A lone aspartate stands out in an otherwise uncharged patch of cyclic pyranopterin monophosphate synthase, the target of this nanobody. All structures and binding effects described here are computed predictions, not measurements.

Target sequence: MQPLRMIDVGDKPVTRRMARASGLIRAQPATIVRLAAGNLEKGDALTAAHFAGVMAAKQTSTLVPLCHPLPLDAVELALTICGPEYVSIEATVRATTRTGVEMEALCAVTAAALTIYDMCKSIDRTMSIESIRLEEKTGGIRGNFLRS

Starting binder: EVQVVESGGGLVQPGGSLRLSCAASGFGDKYRRASIGWYRQAPGNQHERVAIITSRGSTYYPDSVKGRFTISRDNAKNTGYLQMNSLKSEDTAVYYCATETRDPRGFKVIYWGQGTQVTVSS

Co-folded model of the target and the binder:
């Protein structure tokens, strides 16, 4: 059995790294109307989700136990209301560091989606978080990735 | 209820022309503040944006269609148009219209149509 370990990255070069991730949360049209209006019982879910995603990117190593804690240069979320039935979530993370930031981008999307889910669950029990995936990464020595 | 519906697709020979329409309903006065875009998707590919016209009338095209496609809008009719000239077999795809606005908090709001098929076949 291979023991768990955090990979030693001390000899890797420091480079400018970027990762972009996406996902969506699907909901009933009535729920999307309430999200757009910002009138849910718990308040403005889209604004809360935006900042939840930013915070989760910064805290990724506390959630994903073998990820290195990384100083981040930027965390950008874009939440888009896609009528009639979903919200699209995209996160872009940048850092100057020895390892990539794809987990930070994925965590940002995930936390934003969970926040929308939590704030809407009293009115919509049928929501689903879908298609969380890496779209792009750059700056690693093994080359770039762009999802086709 | 807000809706966006495309029309005008069909079968055309290479070198031919089609005009697509994008009728919007339920926007009220908001339509004139929206950006309107046309996108296409061929089987197995991601969506490609082929034209956008902003609320101020500025237009943008990728190199693949520049000079052949023209986007326009008629705000009195809540309708956008895509004139497609000199069509090639590579233009075969389902074409989608999207309207994009921003809400007061700054979040993007997009409504998509269901798509119209364009087939360019010799």
């Amino acid at each position: 059995m291979q023991p768990l370990r955090m990979i030693d990255v001390g000899d890797k070069p420091v480079t400018r790294r970027m990762a972009r991730a996406s996902g969506l949360i699907r909901a009933q049209p009535a729920t999307i109307v309430r999200l757009a209006a910002g009138n849910l019982e718990k308040g403005d879910a889209l604004t809360a989700a935006h900042f939840a995603g930013v915070m989760a990117a910064k805290q990724t190593s506390t959630l994903v136990p073998l990820c290195h804690p990384l100083p981040l240069d930027a965390v950008e979320l874009a939440l888009t209301i896609c009528g009639p039935e979903y919200v699209s979530i995209e996160a872009t993370v940048r850092a100057t560091t020895r390892t990539g930031v794809e987990m930070e981008a994925l965590c940002a999307v995930t936390a934003a989606a969970l926040t929308i889910y939590d704030m809407c669950k009293s009115i919509d029990r049928t929501m689903s978080i879908e298609s969380i995936r890496l779209e792009e990464k750059t700056g690693g020595i093994r080359g770039n990735f762009l999802r086709s | 209820e807000v809706q966006v519906v495309e029309s005008g697709g069909g079968l055309v020979q290479p070198g031919g022309s089609l005009r697509l329409s994008c009728a919007a309903s339920g926007f009220g006065d908001k339509y004139r503040r929206a950006s309107i875009g046309w996108y296409r998707q061929a089987p197995g590919n991601q969506h490609e944006r082929v034209a956008i016209i902003t609320s101020r009338g500025s237009t943008y095209y990728p190199d693949s269609v520049k000079g052949r496609f023209t986007i326009s809008r008629d705000n009195a009719k809540n309708t956008g148009y895509l004139q497609m000239n000199s069509l090639k077999s590579e233009d075969t795809a389902v074409y989608y219209c999207a309207t994009e606005t921003r809400d007061p908090r700054g979040f993007k709001v997009i409504y998509w149509g269901q798509g119209t098929q364009v087939t360019v076949s010799s």

Numbering runs sequentially along each chain, not by an antibody scheme. The binder initially engages mainly through CDR3: Arg105 forms a salt bridge with that aspartate, target Asp44, while Lys108 and Ile110 hydrogen-bond, backbone to backbone, with a target strand. Each variant derives from the parent sequence, the best design so far.

## Variant 1

Predicted binding after p.Tyr111Trp is better than that of the parent sequence. In CDR3, tyrosine rests against target Gly83, whereas tryptophan also reaches Pro84. Its larger ring plausibly covers more of this strand end. The replacement is carried forward.

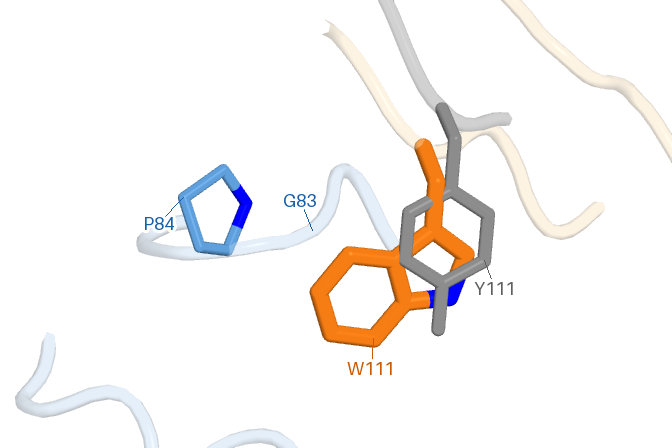
Replacement p.Tyr111Trp beside target Gly83 and Pro84, with the old side chain gray, the new one orange and target residues blue. These views use one predicted model apiece and draw its polar contacts as dashes; the text counts only contacts that most of the models share.

## Variant 2

Should the binder carry p.Asp103Asn + p.Arg105Ser + p.Trp111Tyr, its affinity is expected to hold roughly steady. Binder Ser105 trades the salt bridge to target Asp44 for a hydrogen bond, and Asn103 takes over arginine's bond to the target Ala36 backbone. Tyr111 keeps tryptophan's partners, but framework Trp112 loses its backbone bond to target Gly83. Gains may offset losses, and the parent sequence stays.

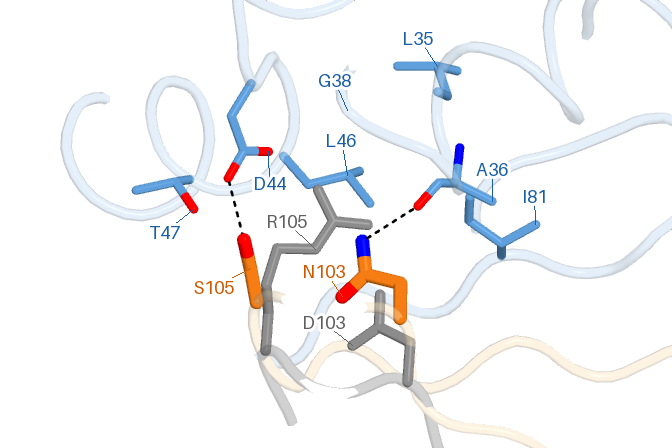
Replacements p.Arg105Ser + p.Asp103Asn near target Ala36 and Asp44.

## Variant 3

Per the model, p.Phe107His probably lowers affinity. Binder Phe107 lies against target Leu46, Thr47 and Leu79, while histidine retains only Leu46. With the rest of the loop unchanged, the smaller, more polar ring seems to fill this largely nonpolar patch less well.

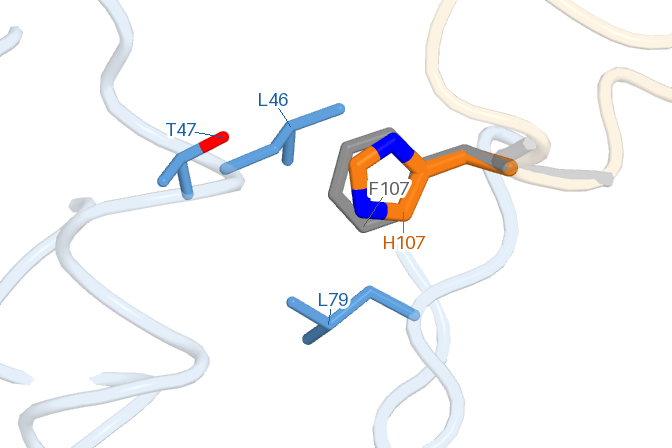
Replacement p.Phe107His beside target Leu46, Thr47 and Leu79.

## Variant 4

The p.Lys108Phe + p.Val109Glu variant is predicted to associate far less readily than the parent sequence. Binder Lys108 and Val109 normally touch target Thr80 and Ile81, respectively, but the variant cannot be placed reliably. A charge beside nonpolar Ile81 may be costly, though neither replacement is tested alone.

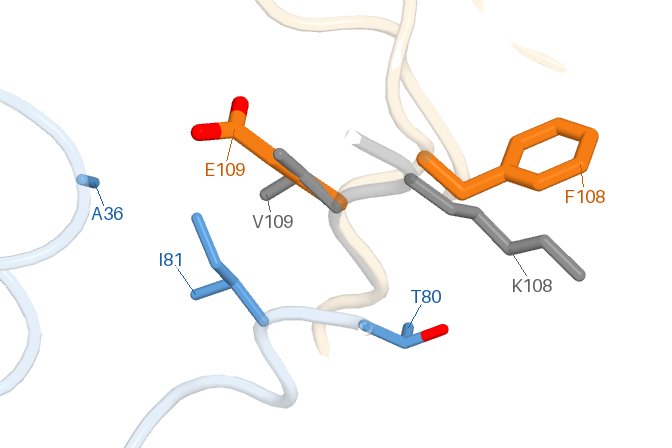
Replacements p.Lys108Phe + p.Val109Glu, overlaid on the parent pose near target Thr80 and Ile81.

## Variant 5

The combination p.Arg105Asn + p.Phe107Tyr + p.Val109Tyr greatly weakens predicted affinity. No dependable binding geometry emerges. Asparagine cannot keep the salt bridge to target Asp44, and the tyrosines may crowd the surface around target Leu46 and Ile81.

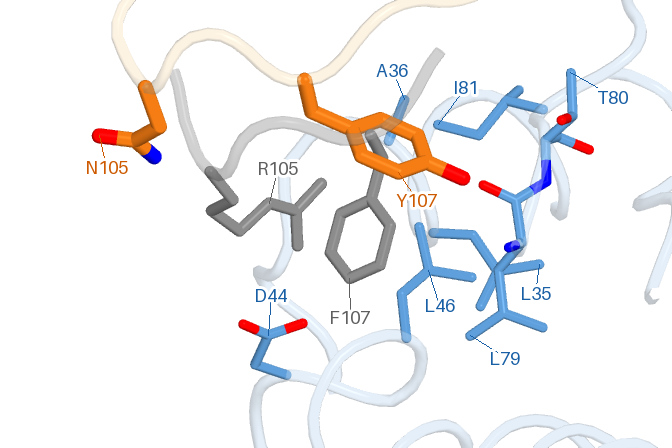
Replacements p.Arg105Asn + p.Phe107Tyr, overlaid on the parent pose near target Asp44 and Leu46.

## Variant 6

The binder is altered by p.Arg105Leu + p.Phe107Arg + p.Trp111Tyr, and its modelled grip loosens sharply. Its placement becomes uncertain. The replacements remove the charge paired with target Asp44 and introduce one by target Leu46 and Leu79, probably a poor setting for arginine.

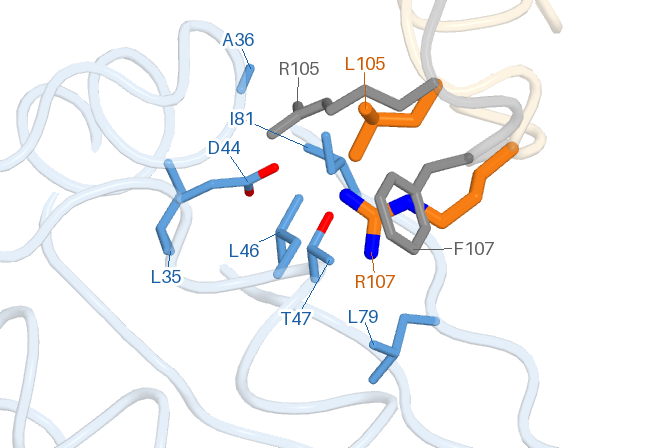
Replacements p.Phe107Arg + p.Arg105Leu, overlaid on the parent pose near target Asp44, Leu46 and Leu79.

## Variant 7

Computed binding after p.Arg105Gln + p.Phe107Met + p.Lys108Glu is far worse than that of the parent sequence. CDR3 gives up its charge at target Asp44 and its ring at Leu46, and gains an acid beside target Thr80. Without a trustworthy structure, these effects cannot be separated.

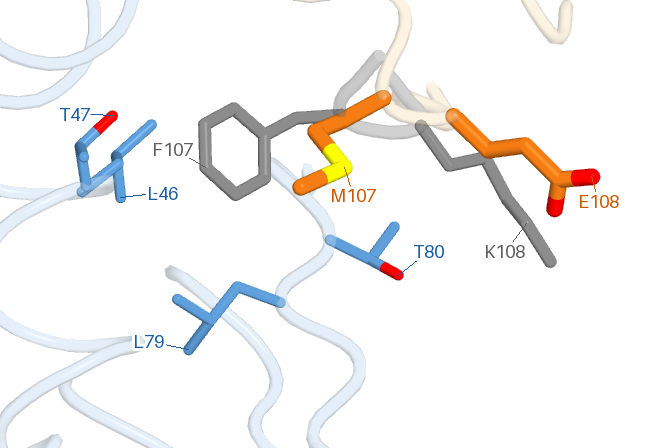
Replacements p.Lys108Glu + p.Phe107Met, overlaid on the parent pose near target Leu46 and Thr80.

## Variant 8

Should the binder carry p.Phe107Arg + p.Ile110Trp, its affinity is expected to fall steeply. Arginine again replaces the ring facing target Leu46, and bulky tryptophan may disturb the backbone pairing with target Ile81 and Gly83. The complex is too uncertain to confirm either explanation.

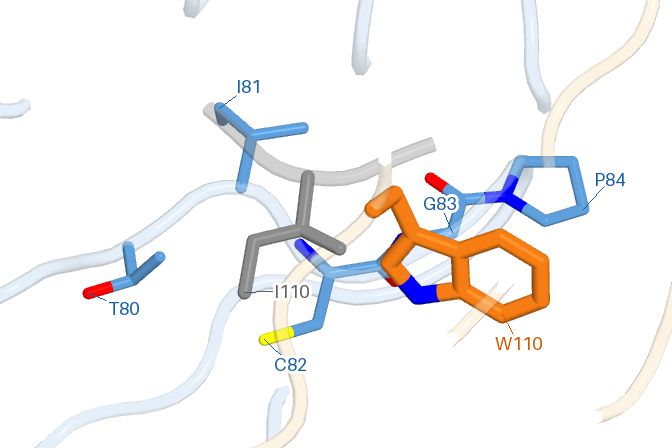
Replacement p.Ile110Trp beside target Thr80, Ile81 and Gly83.

## Variant 9

Per the model, p.Arg56Asp + p.Arg105Gly + p.Trp111Tyr lowers affinity greatly. Binder Arg56, in CDR2, has no persistent target contact to lose. Glycine removes the side chain that reaches target Asp44 and may make CDR3 floppier, but no reliable arrangement is available to check.

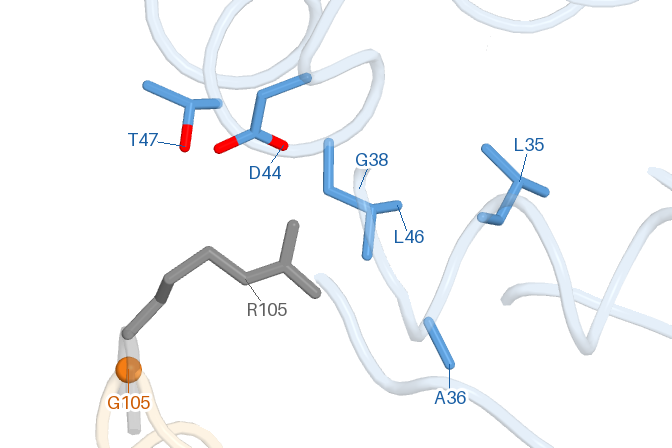
Replacement p.Arg105Gly, overlaid on the parent pose near target Ala36 and Asp44.

## Variant 10

The p.Arg105Gln + p.Ile110Val variant is predicted to associate far less readily than the parent sequence. It finds no convincing position on the target. Both replacements look mild, yet glutamine lacks the charge for target Asp44, and valine offers less surface to target Thr80.

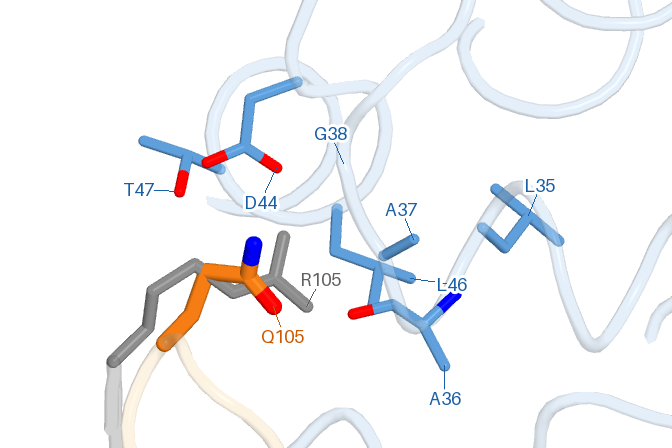
Replacement p.Arg105Gln, overlaid on the parent pose near target Ala36 and Asp44.

## Variant 11

The replacement p.Arg105Leu severely weakens predicted affinity and leaves the docking uncertain. Leucine's side chain can supply neither the salt bridge to target Asp44 nor a hydrogen bond to the Ala36 backbone. This parent sequence appears to depend on those polar links.

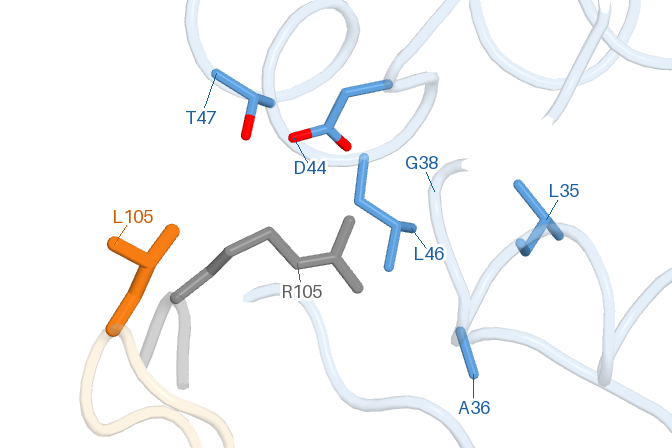
Replacement p.Arg105Leu, overlaid on the parent pose near target Ala36 and Asp44.

## Variant 12

The binder is altered by p.Lys30Thr + p.Asp103Ser, and its modelled grip tightens. CDR1 position 30 makes no lasting contact either way, and Ser103, like the aspartate before it, only grazes target Ala36.

Elsewhere, binder Val2, Pro104 and Val109 gain packing against target Val33, Ala37 and Ala36, respectively, while Arg105 loses its bond to Ala36 and its packing against Asp44. The binder may be settling closer to this target helix. Neither replacement can be credited alone, and both are carried forward.

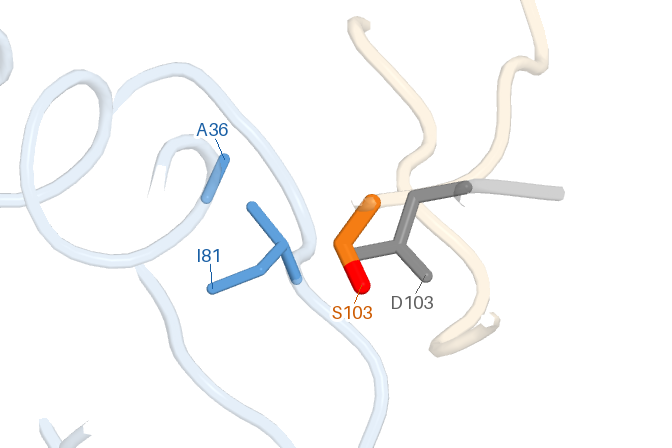
Replacement p.Asp103Ser beside target Ala36 and Ile81.

## Variant 13

Predicted binding after p.Phe107Leu + p.Ile110Leu is far worse than that of the parent sequence. No credible complex results, although both positions stay hydrophobic. Shape may therefore matter: the binder loses a flat ring at target Leu46 and a strand-favoring, beta-branched residue at target Thr80.

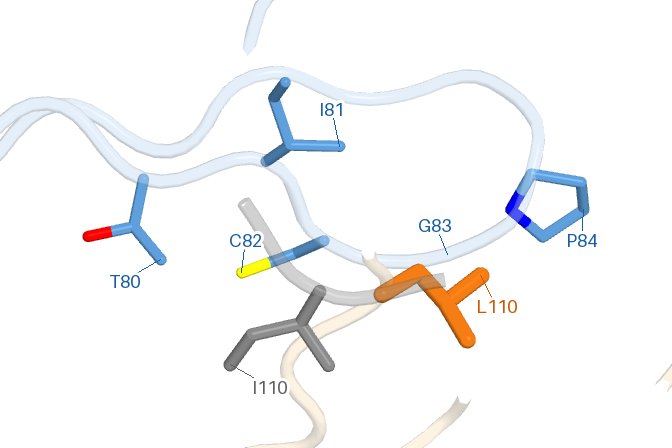
Replacement p.Ile110Leu beside target Thr80, Ile81 and Gly83.

## Variant 14

Should the binder carry p.Pro104Ala + p.Phe107Ile + p.Val109Phe, its affinity is expected to drop sharply. Binder Ala104 lets go of target Ala37, and Ile107 keeps Leu46 but not Thr47 or Leu79. Phe109 retains valine's partners, yet binder Val2 and Trp111 both leave target Val33. Poorer packing along the target helices is a likely cause.

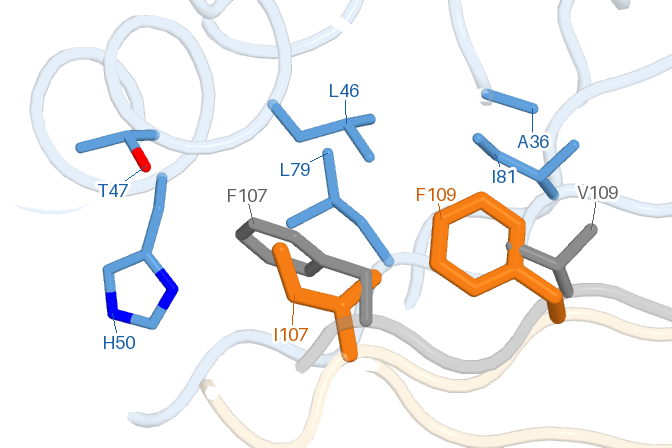
Replacements p.Phe107Ile + p.Val109Phe near target Ala36, Leu46 and Ile81.

## Variant 15

Per the model, p.Arg33Lys + p.Arg105Leu + p.Phe107His probably boosts affinity. Binder Arg105 by now only brushes target Asp44 and Thr47, whereas leucine settles against Gly38 and Asp44. Binder His107 gives up target Leu79 but keeps Leu46 and Thr47, and both touches and hydrogen-bonds to Asp44. Binder Ser103 gains packing with target Ala36, Val2 leaves target Val33, and CDR1 position 33 remains without stable contact.

Leu105 and His107 each hurt predicted binding alone in an earlier parent sequence. Histidine may now serve as the aspartate's polar partner, freeing position 105 for packing, though the changed background could also contribute. All three replacements are carried forward.

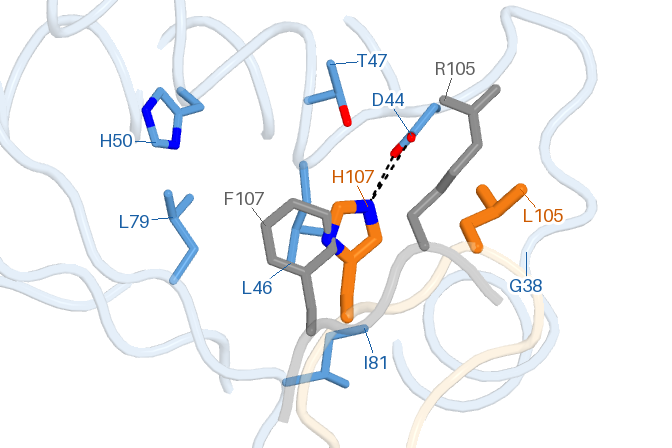
Replacements p.Phe107His + p.Arg105Leu near target Gly38, Asp44, Leu46 and Thr47.

## Variant 16

The p.His107Leu + p.Ile110Val variant is predicted to associate far less readily than the parent sequence. Leucine cannot keep the hydrogen bond to target Asp44, and valine shortens the side chain against target Thr80. Either could matter, as the bound geometry is unresolved.

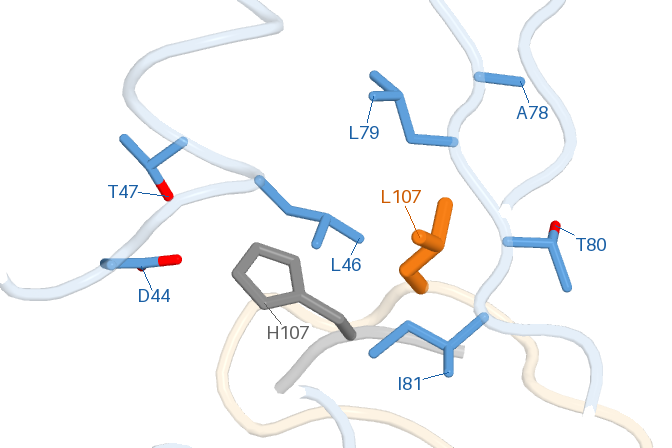
Replacement p.His107Leu, overlaid on the parent pose near target Asp44, Leu46 and Thr47.

## Variant 17

The replacement p.Tyr60Asn leaves predicted affinity about as it is. Neither side chain at this CDR2 position consistently meets the target, which probably explains the indifference. The parent sequence is retained.

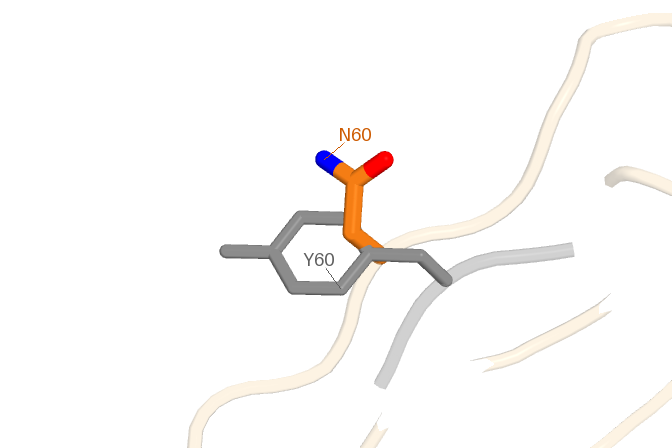
Replacement p.Tyr60Asn, with no target residue near enough to draw.

## What the predictions favor

The best design is variant 15, predicted to bind far better than the start, with a confidently modelled interface. It carries p.Lys30Thr + p.Arg33Lys + p.Asp103Ser + p.Arg105Leu + p.Phe107His + p.Tyr111Trp.

Final binder: EVQVVESGGGLVQPGGSLRLSCAASGFGDTYRKASIGWYRQAPGNQHERVAIITSRGSTYYPDSVKGRFTISRDNAKNTGYLQMNSLKSEDTAVYYCATETRSPLGHKVIWWGQGTQVTVSS

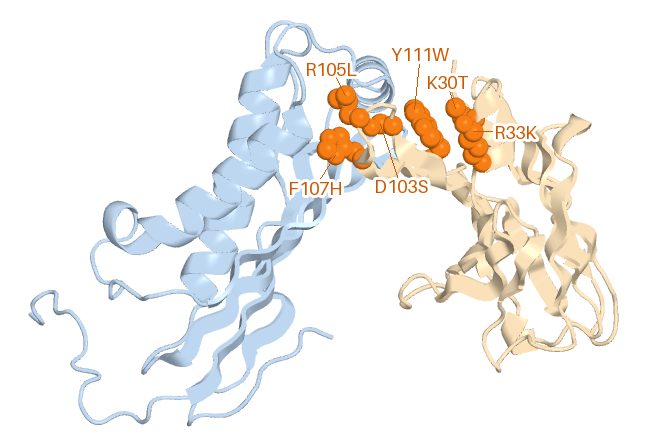
The final complex, with the target pale blue, the binder pale orange and side chains that differ from the start as orange spheres.

The predictions favor a binder that pairs its backbone with target Ile81 and Gly83 through Lys108, Ile110 and framework Trp112. A broad aromatic at binder position 111 suits the adjoining surface, where tryptophan covers target Ile32, Val33, Gly83 and Pro84. Compact binder residues Ser103, Pro104 and Val109 fit against target Ala36 and Ala37.

Target Asp44 appears to need a polar partner, and target Leu46 and Thr47 a flat ring. Binder Arg105 with Phe107 provides both, as does His107 beside Leu105 in the best design, so these positions are best chosen together.

The predictions discourage leaving the aspartate unpartnered or placing arginine or an aliphatic residue at binder position 107. Every variant altering binder positions 108 to 110 also fares far worse, although each includes more than one replacement.